# A minibinder against an actinomycete thioesterase, edit by edit

## The starting design

The starting design is an 85-residue minibinder that lays one strand along an exposed strand of its target, a thioesterase from Actinomycetes. Every structure and outcome here is a model's prediction, not a laboratory measurement.

Target: MTTATWPTIDDVSGLGTALSLVAPPEFEDGNGHVNVGHYYRLHMEAADAAFTALGFDEAYRDRTGHSVFSVEHHIRFHDESLVGDELSVHLRILGVAPKAIHGLTVVVNRSRGTIANTLEFLELHVDLTSRRTTPMPDDLTALLHDRVREHEALPWSLPLAGPMGVR

Starting binder: MYVENLRDFDYDQLAVQLKDAFFGPSDDPADEVYPEEPEFPSEDEAVVRFRSRLHVVTVEVTVRRDPDTGFISDLRIRLDLDGLR

Predicted complex (target, then binder):
Amino acid sequence: MTTATWPTIDDVSGLGTALSLVAPPEFEDGNGHVNVGHYYRLHMEAADAAFTALGFDEAYRDRTGHSVFSVEHHIRFHDESLVGDELSVHLRILGVAPKAIHGLTVVVNRSRGTIANTLEFLELHVDLTSRRTTPMPDDLTALLHDRVREHEALPWSLPLAGPMGVR
Amino acid sequence: MYVENLRDFDYDQLAVQLKDAFFGPSDDPADEVYPEEPEFPSEDEAVVRFRSRLHVVTVEVTVRRDPDTGFISDLRIRLDLDGLR
């Protein structure tokens, strides 16, 4: 285990970028800092963009009657951001099972060189009609396993909640 | 984000962000998410359930405050999707 290695923003950039923005004025908490609720929405938008790019889009839902749903999130706040800071959001896929995806989105503050906050998530793949979990197609499962291998090769980690994960 | 007392945390603003995140923006004034009365297991922890008039869902959020600094340290958000297996 890396007992002290907090990743740099360059380390996190190895994940590619799911979302990039300048923190707009409506994010402020009255003191020019980005409000915690806006970070949550930012993480959700980034994850949605990343999963859409992987094939979990409206056409997928229409064609299969299946979707992925986030059932648990844990967001940790590490450093504040100011309105006007340049932010990027990155996705690390931590694990994949036939019916579930465990992942982490990371907000990087490029203006300050910090990791602002992280969101750990558990997504379930469900049949929308039966409301039961159902296996993902083999091709998407294989793609996600490839992403796990790519992301596991990166030589850094960030804190996780512990009880969240694929079972 | 510093919060001296978790009773003063802006749960209504959090509800707005949850609504937009899960259901998207809407012009329908009935399409809102609202907090129920928060519970406070300690000075540094709040548990708040959020409800929707239009959607059958409960969102439970645990808000934690760092006792040493007064800053919000983390949120845990759990969706209660009735019938999901």

On binder strand 3, Ser73, Leu75, Ile77 and Leu79 form backbone hydrogen bonds with target Phe77, Ile75, His73 and Val71, respectively. Binder helix 1 rests against the target helix carrying Tyr40, Arg41 and Met44, while the binder's tail reaches target Val126 and Arg131.

Each step edits the baseline, the best design so far, and is compared with it.

## Step 1: L79H

Binder Leu79 meets target Val71 through its backbone. Following L79H, the complex shows improved predicted binding, and this variant becomes the baseline.

His79 keeps that hydrogen bond and adds packing against target Ser70 and Val71, although binder Phe22 loses its packing. A flat, polar ring may suit this partly polar strand edge better than leucine.

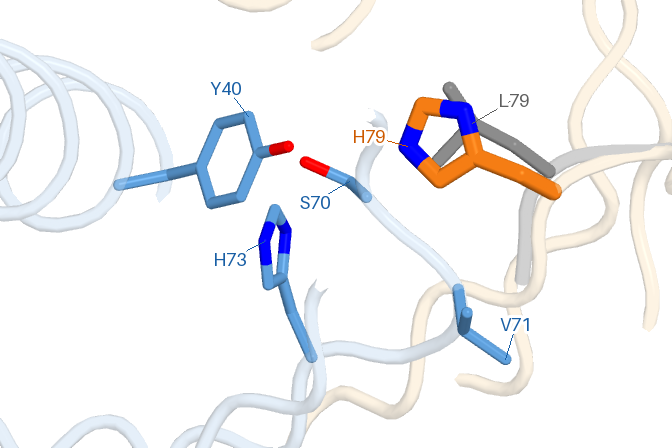
L79H, with the old side chain gray, the new one orange, and target Tyr40, Ser70, Val71 and His73 blue. Dashes in these pictures mark polar contacts in a single prediction; the description keeps to bonds found in a majority of the models.

## Step 2: L18I

Leu18, in binder helix 1, rests on target Tyr40. L18I weakens predicted binding.

Ile18 only grazes the tyrosine. Branching closer to the backbone probably makes isoleucine a poorer fit against that ring, despite its similar hydrophobicity.

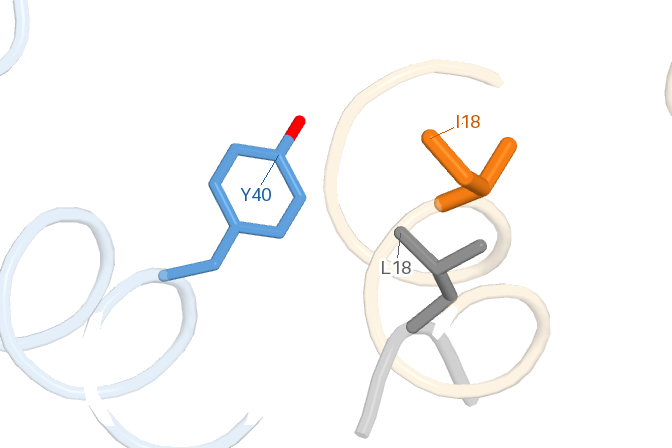
L18I beside target Tyr40.

## Step 3: L81W

Leu81, on binder strand 3, touches target Val71. In the L81W variant, predicted binding is about as strong as in the baseline, which stays in place.

Trp81 lies against target Phe69 and hydrogen-bonds to the backbone of target Ser70. These gains may simply offset the contacts given up.

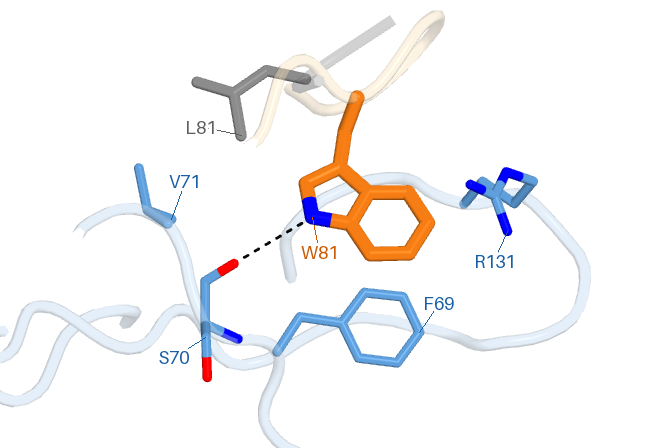
L81W with target Phe69, Ser70, Val71 and Arg131.

## Step 4: L14I+A21L

In binder helix 1, Leu14 brushes target Gly37, and Ala21 sits against target Tyr40 and Met44. Here is the call for L14I+A21L: predicted binding is down.

Ile14 makes no lasting contact, and Leu21 gains no new partners. The larger residue may crowd the meeting of the helices, but either edit could be responsible.

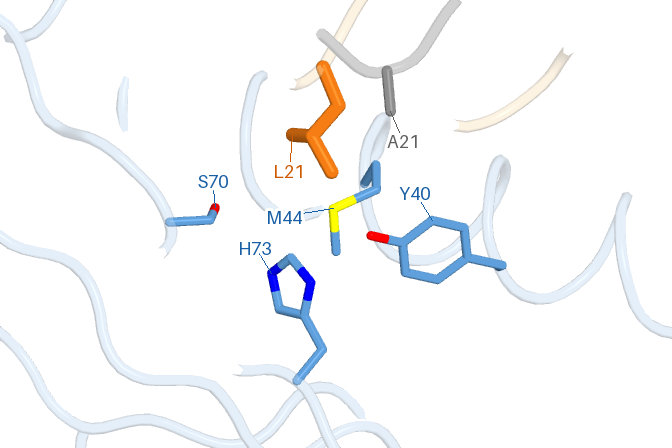
A21L with target Tyr40 and Met44, the old binder overlaid on the new pose.

## Step 5: L75P+R76L

Binder Leu75 pairs with target Ile75 and touches Phe77, while binder Arg76 forms a salt bridge with target Glu72 and a hydrogen bond with His74. Our calculations indicate that L75P+R76L strongly disfavors complex formation.

The variant cannot be placed reliably on the target. Proline lacks the backbone NH used in strand pairing, making it the likelier cause, though losing the arginine may contribute.

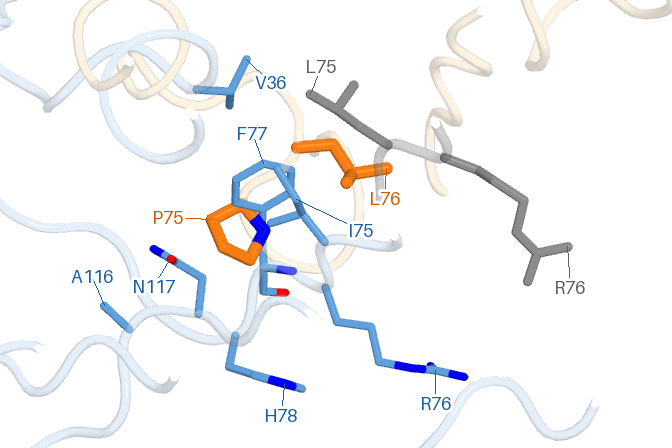
L75P+R76L overlaid on the earlier design's pose, near target Val36, Ile75, Arg76 and Phe77.

## Step 6: S73M

Binder Ser73 pairs backbone to backbone with target Phe77. Following S73M, the modelled complex shows impaired binding.

Met73 retains the pairing, but its longer side chain finds no partner, and distant binder Leu84 loses target Val126. The local contacts do not explain the decline.

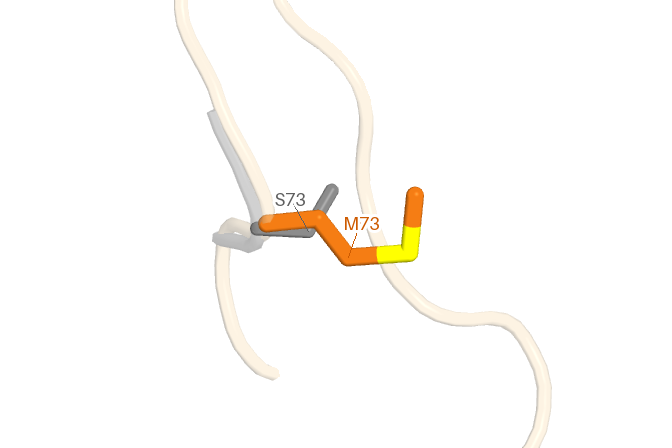
S73M, with no target residue near enough to draw.

## Step 7: D20L+S73A

Asp20, in binder helix 1, touches target Arg41, and binder Ser73 pairs with target Phe77. D20L+S73A leaves predicted binding essentially unchanged and is not kept.

Both new residues preserve those contacts, suggesting that neither the negative charge nor the serine hydroxyl is essential.

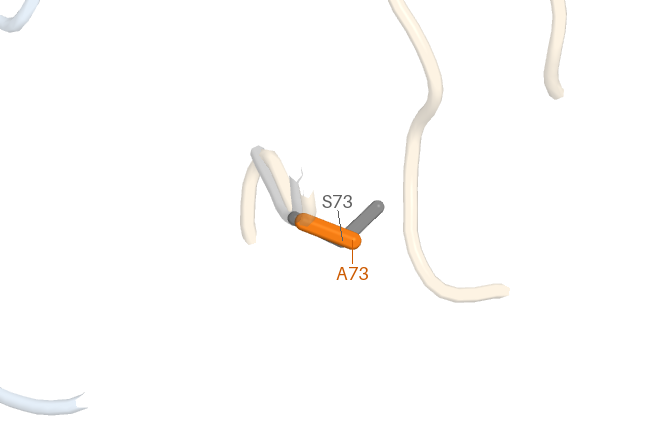
S73A, with no target residue close enough to show.

## Step 8: S73M+R85D

Binder Ser73 pairs with target Phe77, and the binder's terminal Arg85 lies against target Arg132. In the S73M+R85D variant, predicted binding is weaker than in the baseline.

Met73 keeps the pairing, and Asp85 forms a salt bridge with target Arg132. That attraction apparently cannot rescue S73M, which is unfavorable alone.

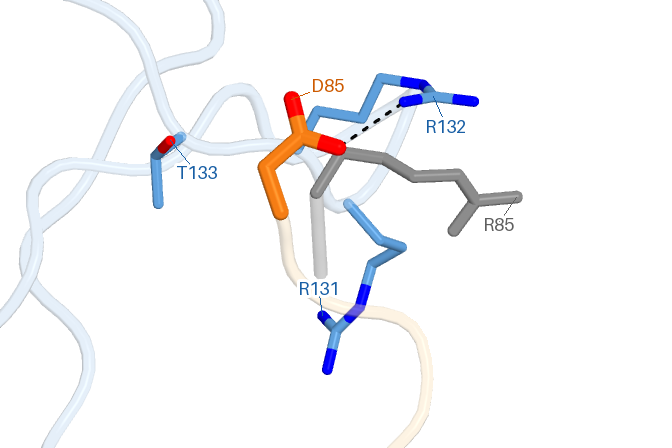
R85D with target Arg131, Arg132 and Thr133.

## Step 9: I77R

Binder Ile77 pairs with target His73 and leans on target Tyr40. The call for I77R is that predicted binding goes down.

Arg77 keeps the strand pairing but loses the tyrosine. A charged group is probably a poor substitute for a compact hydrophobic one between the target's strand and helix.

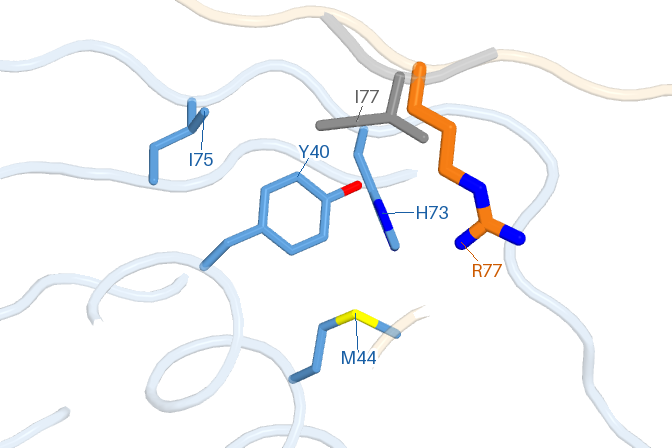
I77R with target Tyr40, Met44, His73 and Ile75.

## Step 10: M1K+L84F

Binder Met1 contacts target Asn35, Val36 and Glu80, while Leu84 in the binder's tail touches target Val126. Our calculations indicate that M1K+L84F disfavors complex formation.

Phe84 adds target Phe69 and Arg131, but Lys1 only skims the surface, and binder Phe9 loses target Val36. Poorer hydrophobic cover there may outweigh the tail's gains, though neither edit is tested alone.

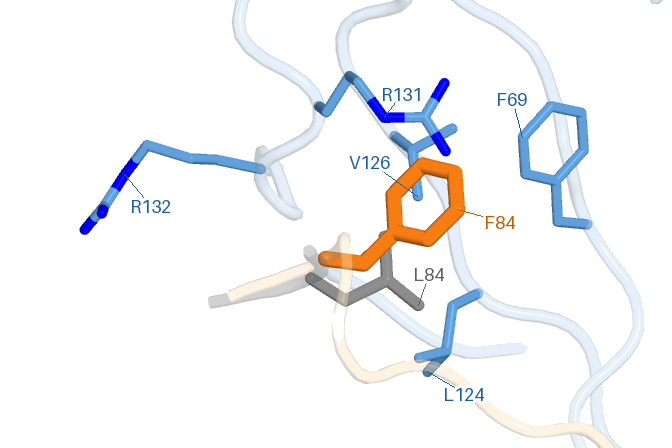
L84F with target Phe69, Val126 and Arg131.

## Step 11: I72M+S73W

Binder Ile72, just before strand 3, bridges target Val36 and Phe77, and binder Ser73 pairs with the latter. Following I72M+S73W, the complex shows greatly impaired predicted binding.

Met72 retains only target Phe77, and Trp73 loses the backbone hydrogen bond. Together, the edits may pry open this end of the strand pairing.

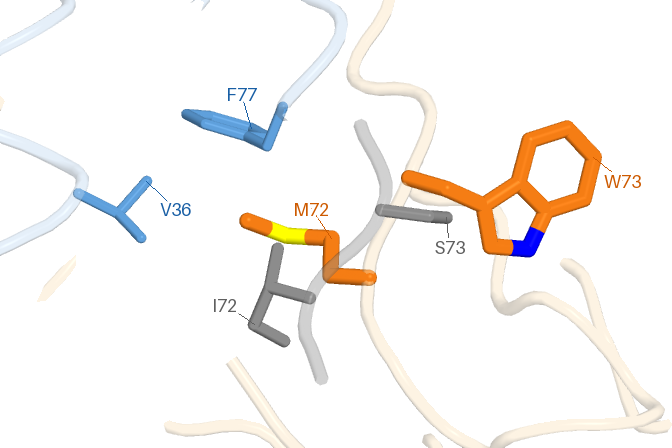
I72M+S73W with target Val36 and Phe77.

## Step 12: Q13R+H79L

Gln13, in binder helix 1, hydrogen-bonds to target His38, and binder His79 sits against target Ser70 and Val71. Q13R+H79L weakens computed binding.

Arg13 loses the hydrogen bond and makes only glancing contacts. Leu79 stays paired but shifts its packing to target Phe69. Reversing step 1 probably accounts for at least part of the loss.

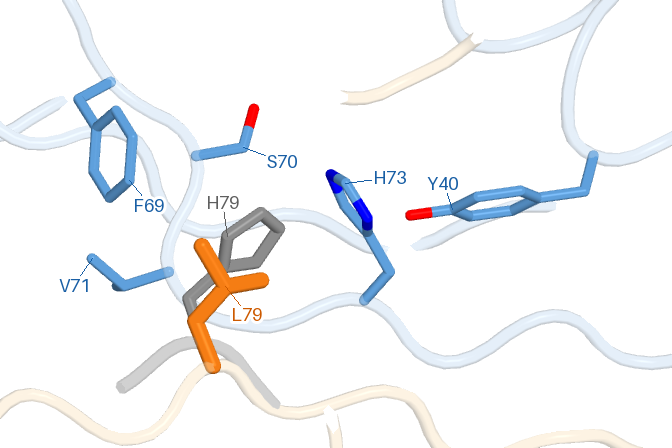
H79L with target Phe69, Ser70, Val71 and His73.

## Step 13: F22L+L81W

Phe22, in binder helix 1, now only brushes target Tyr40, while binder Leu81 touches target Val71. In the F22L+L81W variant, predicted binding is stronger than in the baseline, and both edits carry forward.

Trp81 again engages target Phe69 and Ser70, and binder His79 gains target His73. Leu22 has no stable contact, yet L81W alone is neutral, so F22L matters here. The smaller side chain may let its neighbors settle more closely.

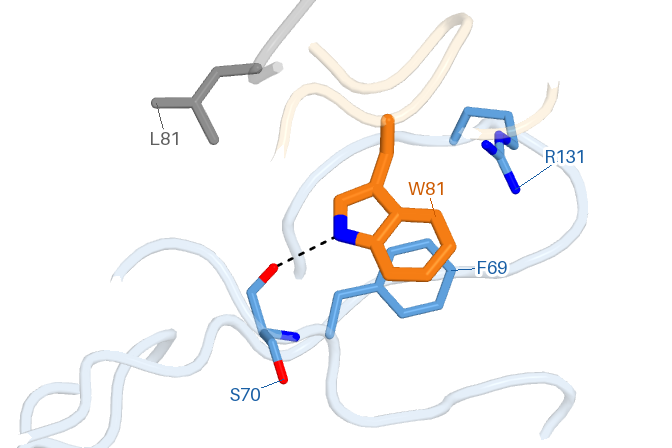
L81W with target Phe69, Ser70 and Arg131, the old binder overlaid on the new pose.

## Step 14: R76H

Binder Arg76 now rests on target His74, near the like charge of the target's own Arg76. Here is the call for R76H: predicted binding is roughly flat, so arginine stays.

His76 keeps that packing and hydrogen-bonds to target Glu72. Either polar side chain seems to serve.

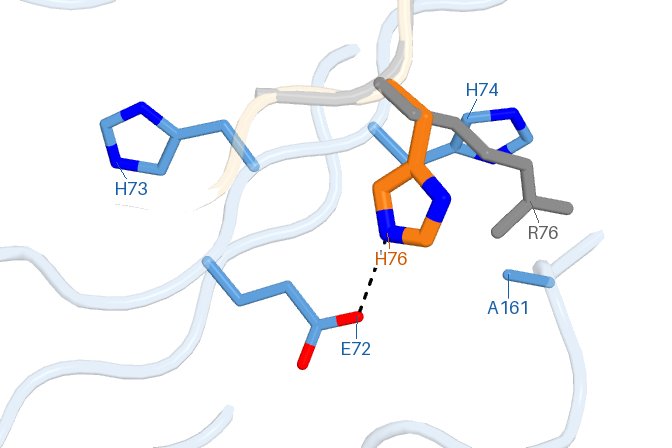
R76H with target Glu72, His73, His74 and Ala161.

## Step 15: F9Y+V56R

Phe9, in a binder loop, touches target Val36, and Val56, on binder strand 2, just reaches target Arg131. Our calculations indicate that F9Y+V56R favors complex formation, and both edits join the baseline.

Tyr9 only grazes its partner, while Arg56 lies against target Arg131 despite their like charges. Binder helix 1 loses target His38 but gains contacts with Asn35, Tyr40 and Arg41. That shift may help, but the contacts offer no clear explanation, and neither edit can take sole credit.

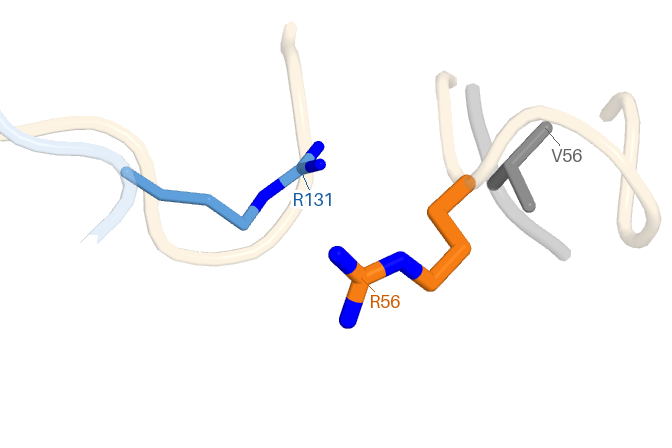
V56R beside target Arg131.

## Step 16: S73V+L75M

Binder Ser73 pairs with target Phe77, and binder Leu75 nestles among target Val36, Ile75 and Phe77. Following S73V+L75M, predicted binding is about unchanged, and the baseline stands.

Both backbone pairings survive, and Met75 keeps the packing except at target Val36. Flexible, hydrophobic methionine appears to be an adequate stand-in.

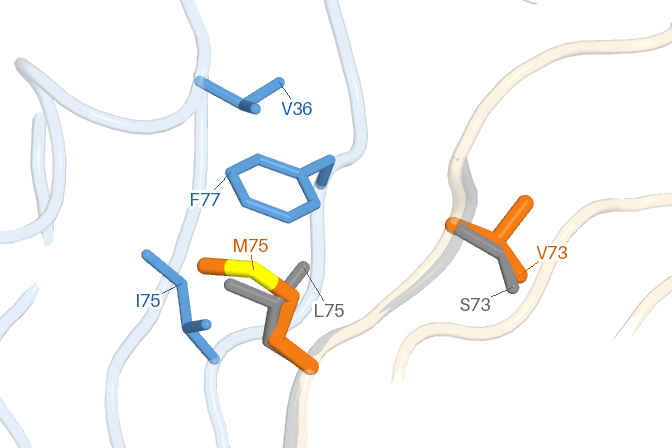
S73V+L75M with target Val36, Ile75 and Phe77.

## Step 17: R56Q+W81V

Binder Arg56 touches target Arg131, and binder Trp81 engages target Phe69 and Ser70. R56Q+W81V weakens predicted binding.

Gln56 makes no consistent contact, and Val81 reaches only target Val71. Valine offers neither tryptophan's broad face nor its side-chain hydrogen bond donor, although either edit could explain the loss.

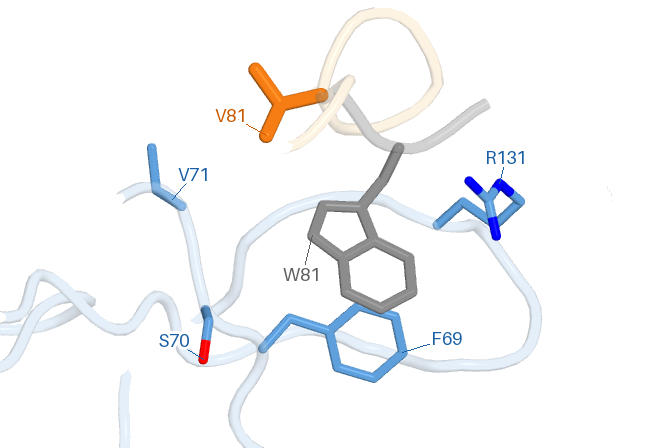
W81V with target Phe69, Ser70, Val71 and Arg131.

## The final design

The best design carries F9Y+F22L+V56R+L79H+L81W. It is predicted to bind far better than the start, with a confidently modelled interface.

Final binder: MYVENLRDYDYDQLAVQLKDALFGPSDDPADEVYPEEPEFPSEDEAVVRFRSRLHRVTVEVTVRRDPDTGFISDLRIRHDWDGLR

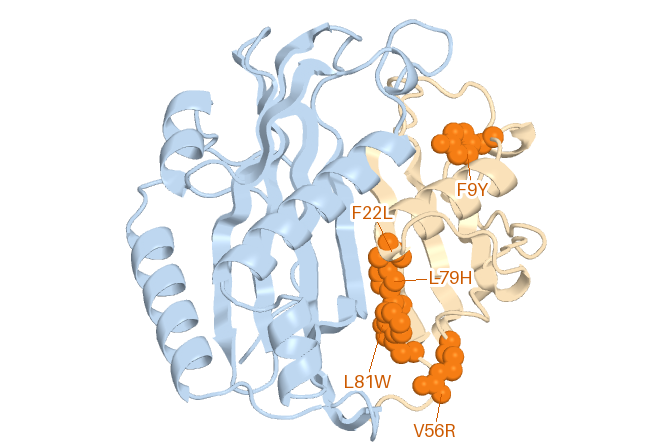
The final complex, with the target pale blue, the binder pale orange, and side chains that differ from the start as orange spheres.

## What this target wants

The predictions favor intact backbone pairing at binder positions 73, 75, 77 and 79. They prefer a small residue at 73, hydrophobic side chains at 75 and 77, and histidine over leucine at 79. Binder position 76 accepts arginine or histidine.

Against target Tyr40, the favored design keeps binder Leu18 and Ala21. Binder Trp81, facing target Phe69 and Ser70, is favored in combination with Leu22, and binder Tyr9 and Arg56 are supported only as a pair.

The predictions argue against isoleucine at binder position 18, methionine at 73 and arginine at 77. Combined edits also suggest avoiding proline in the pairing strand, tryptophan at 73, and replacement of binder Met1 with a charged residue near target Val36.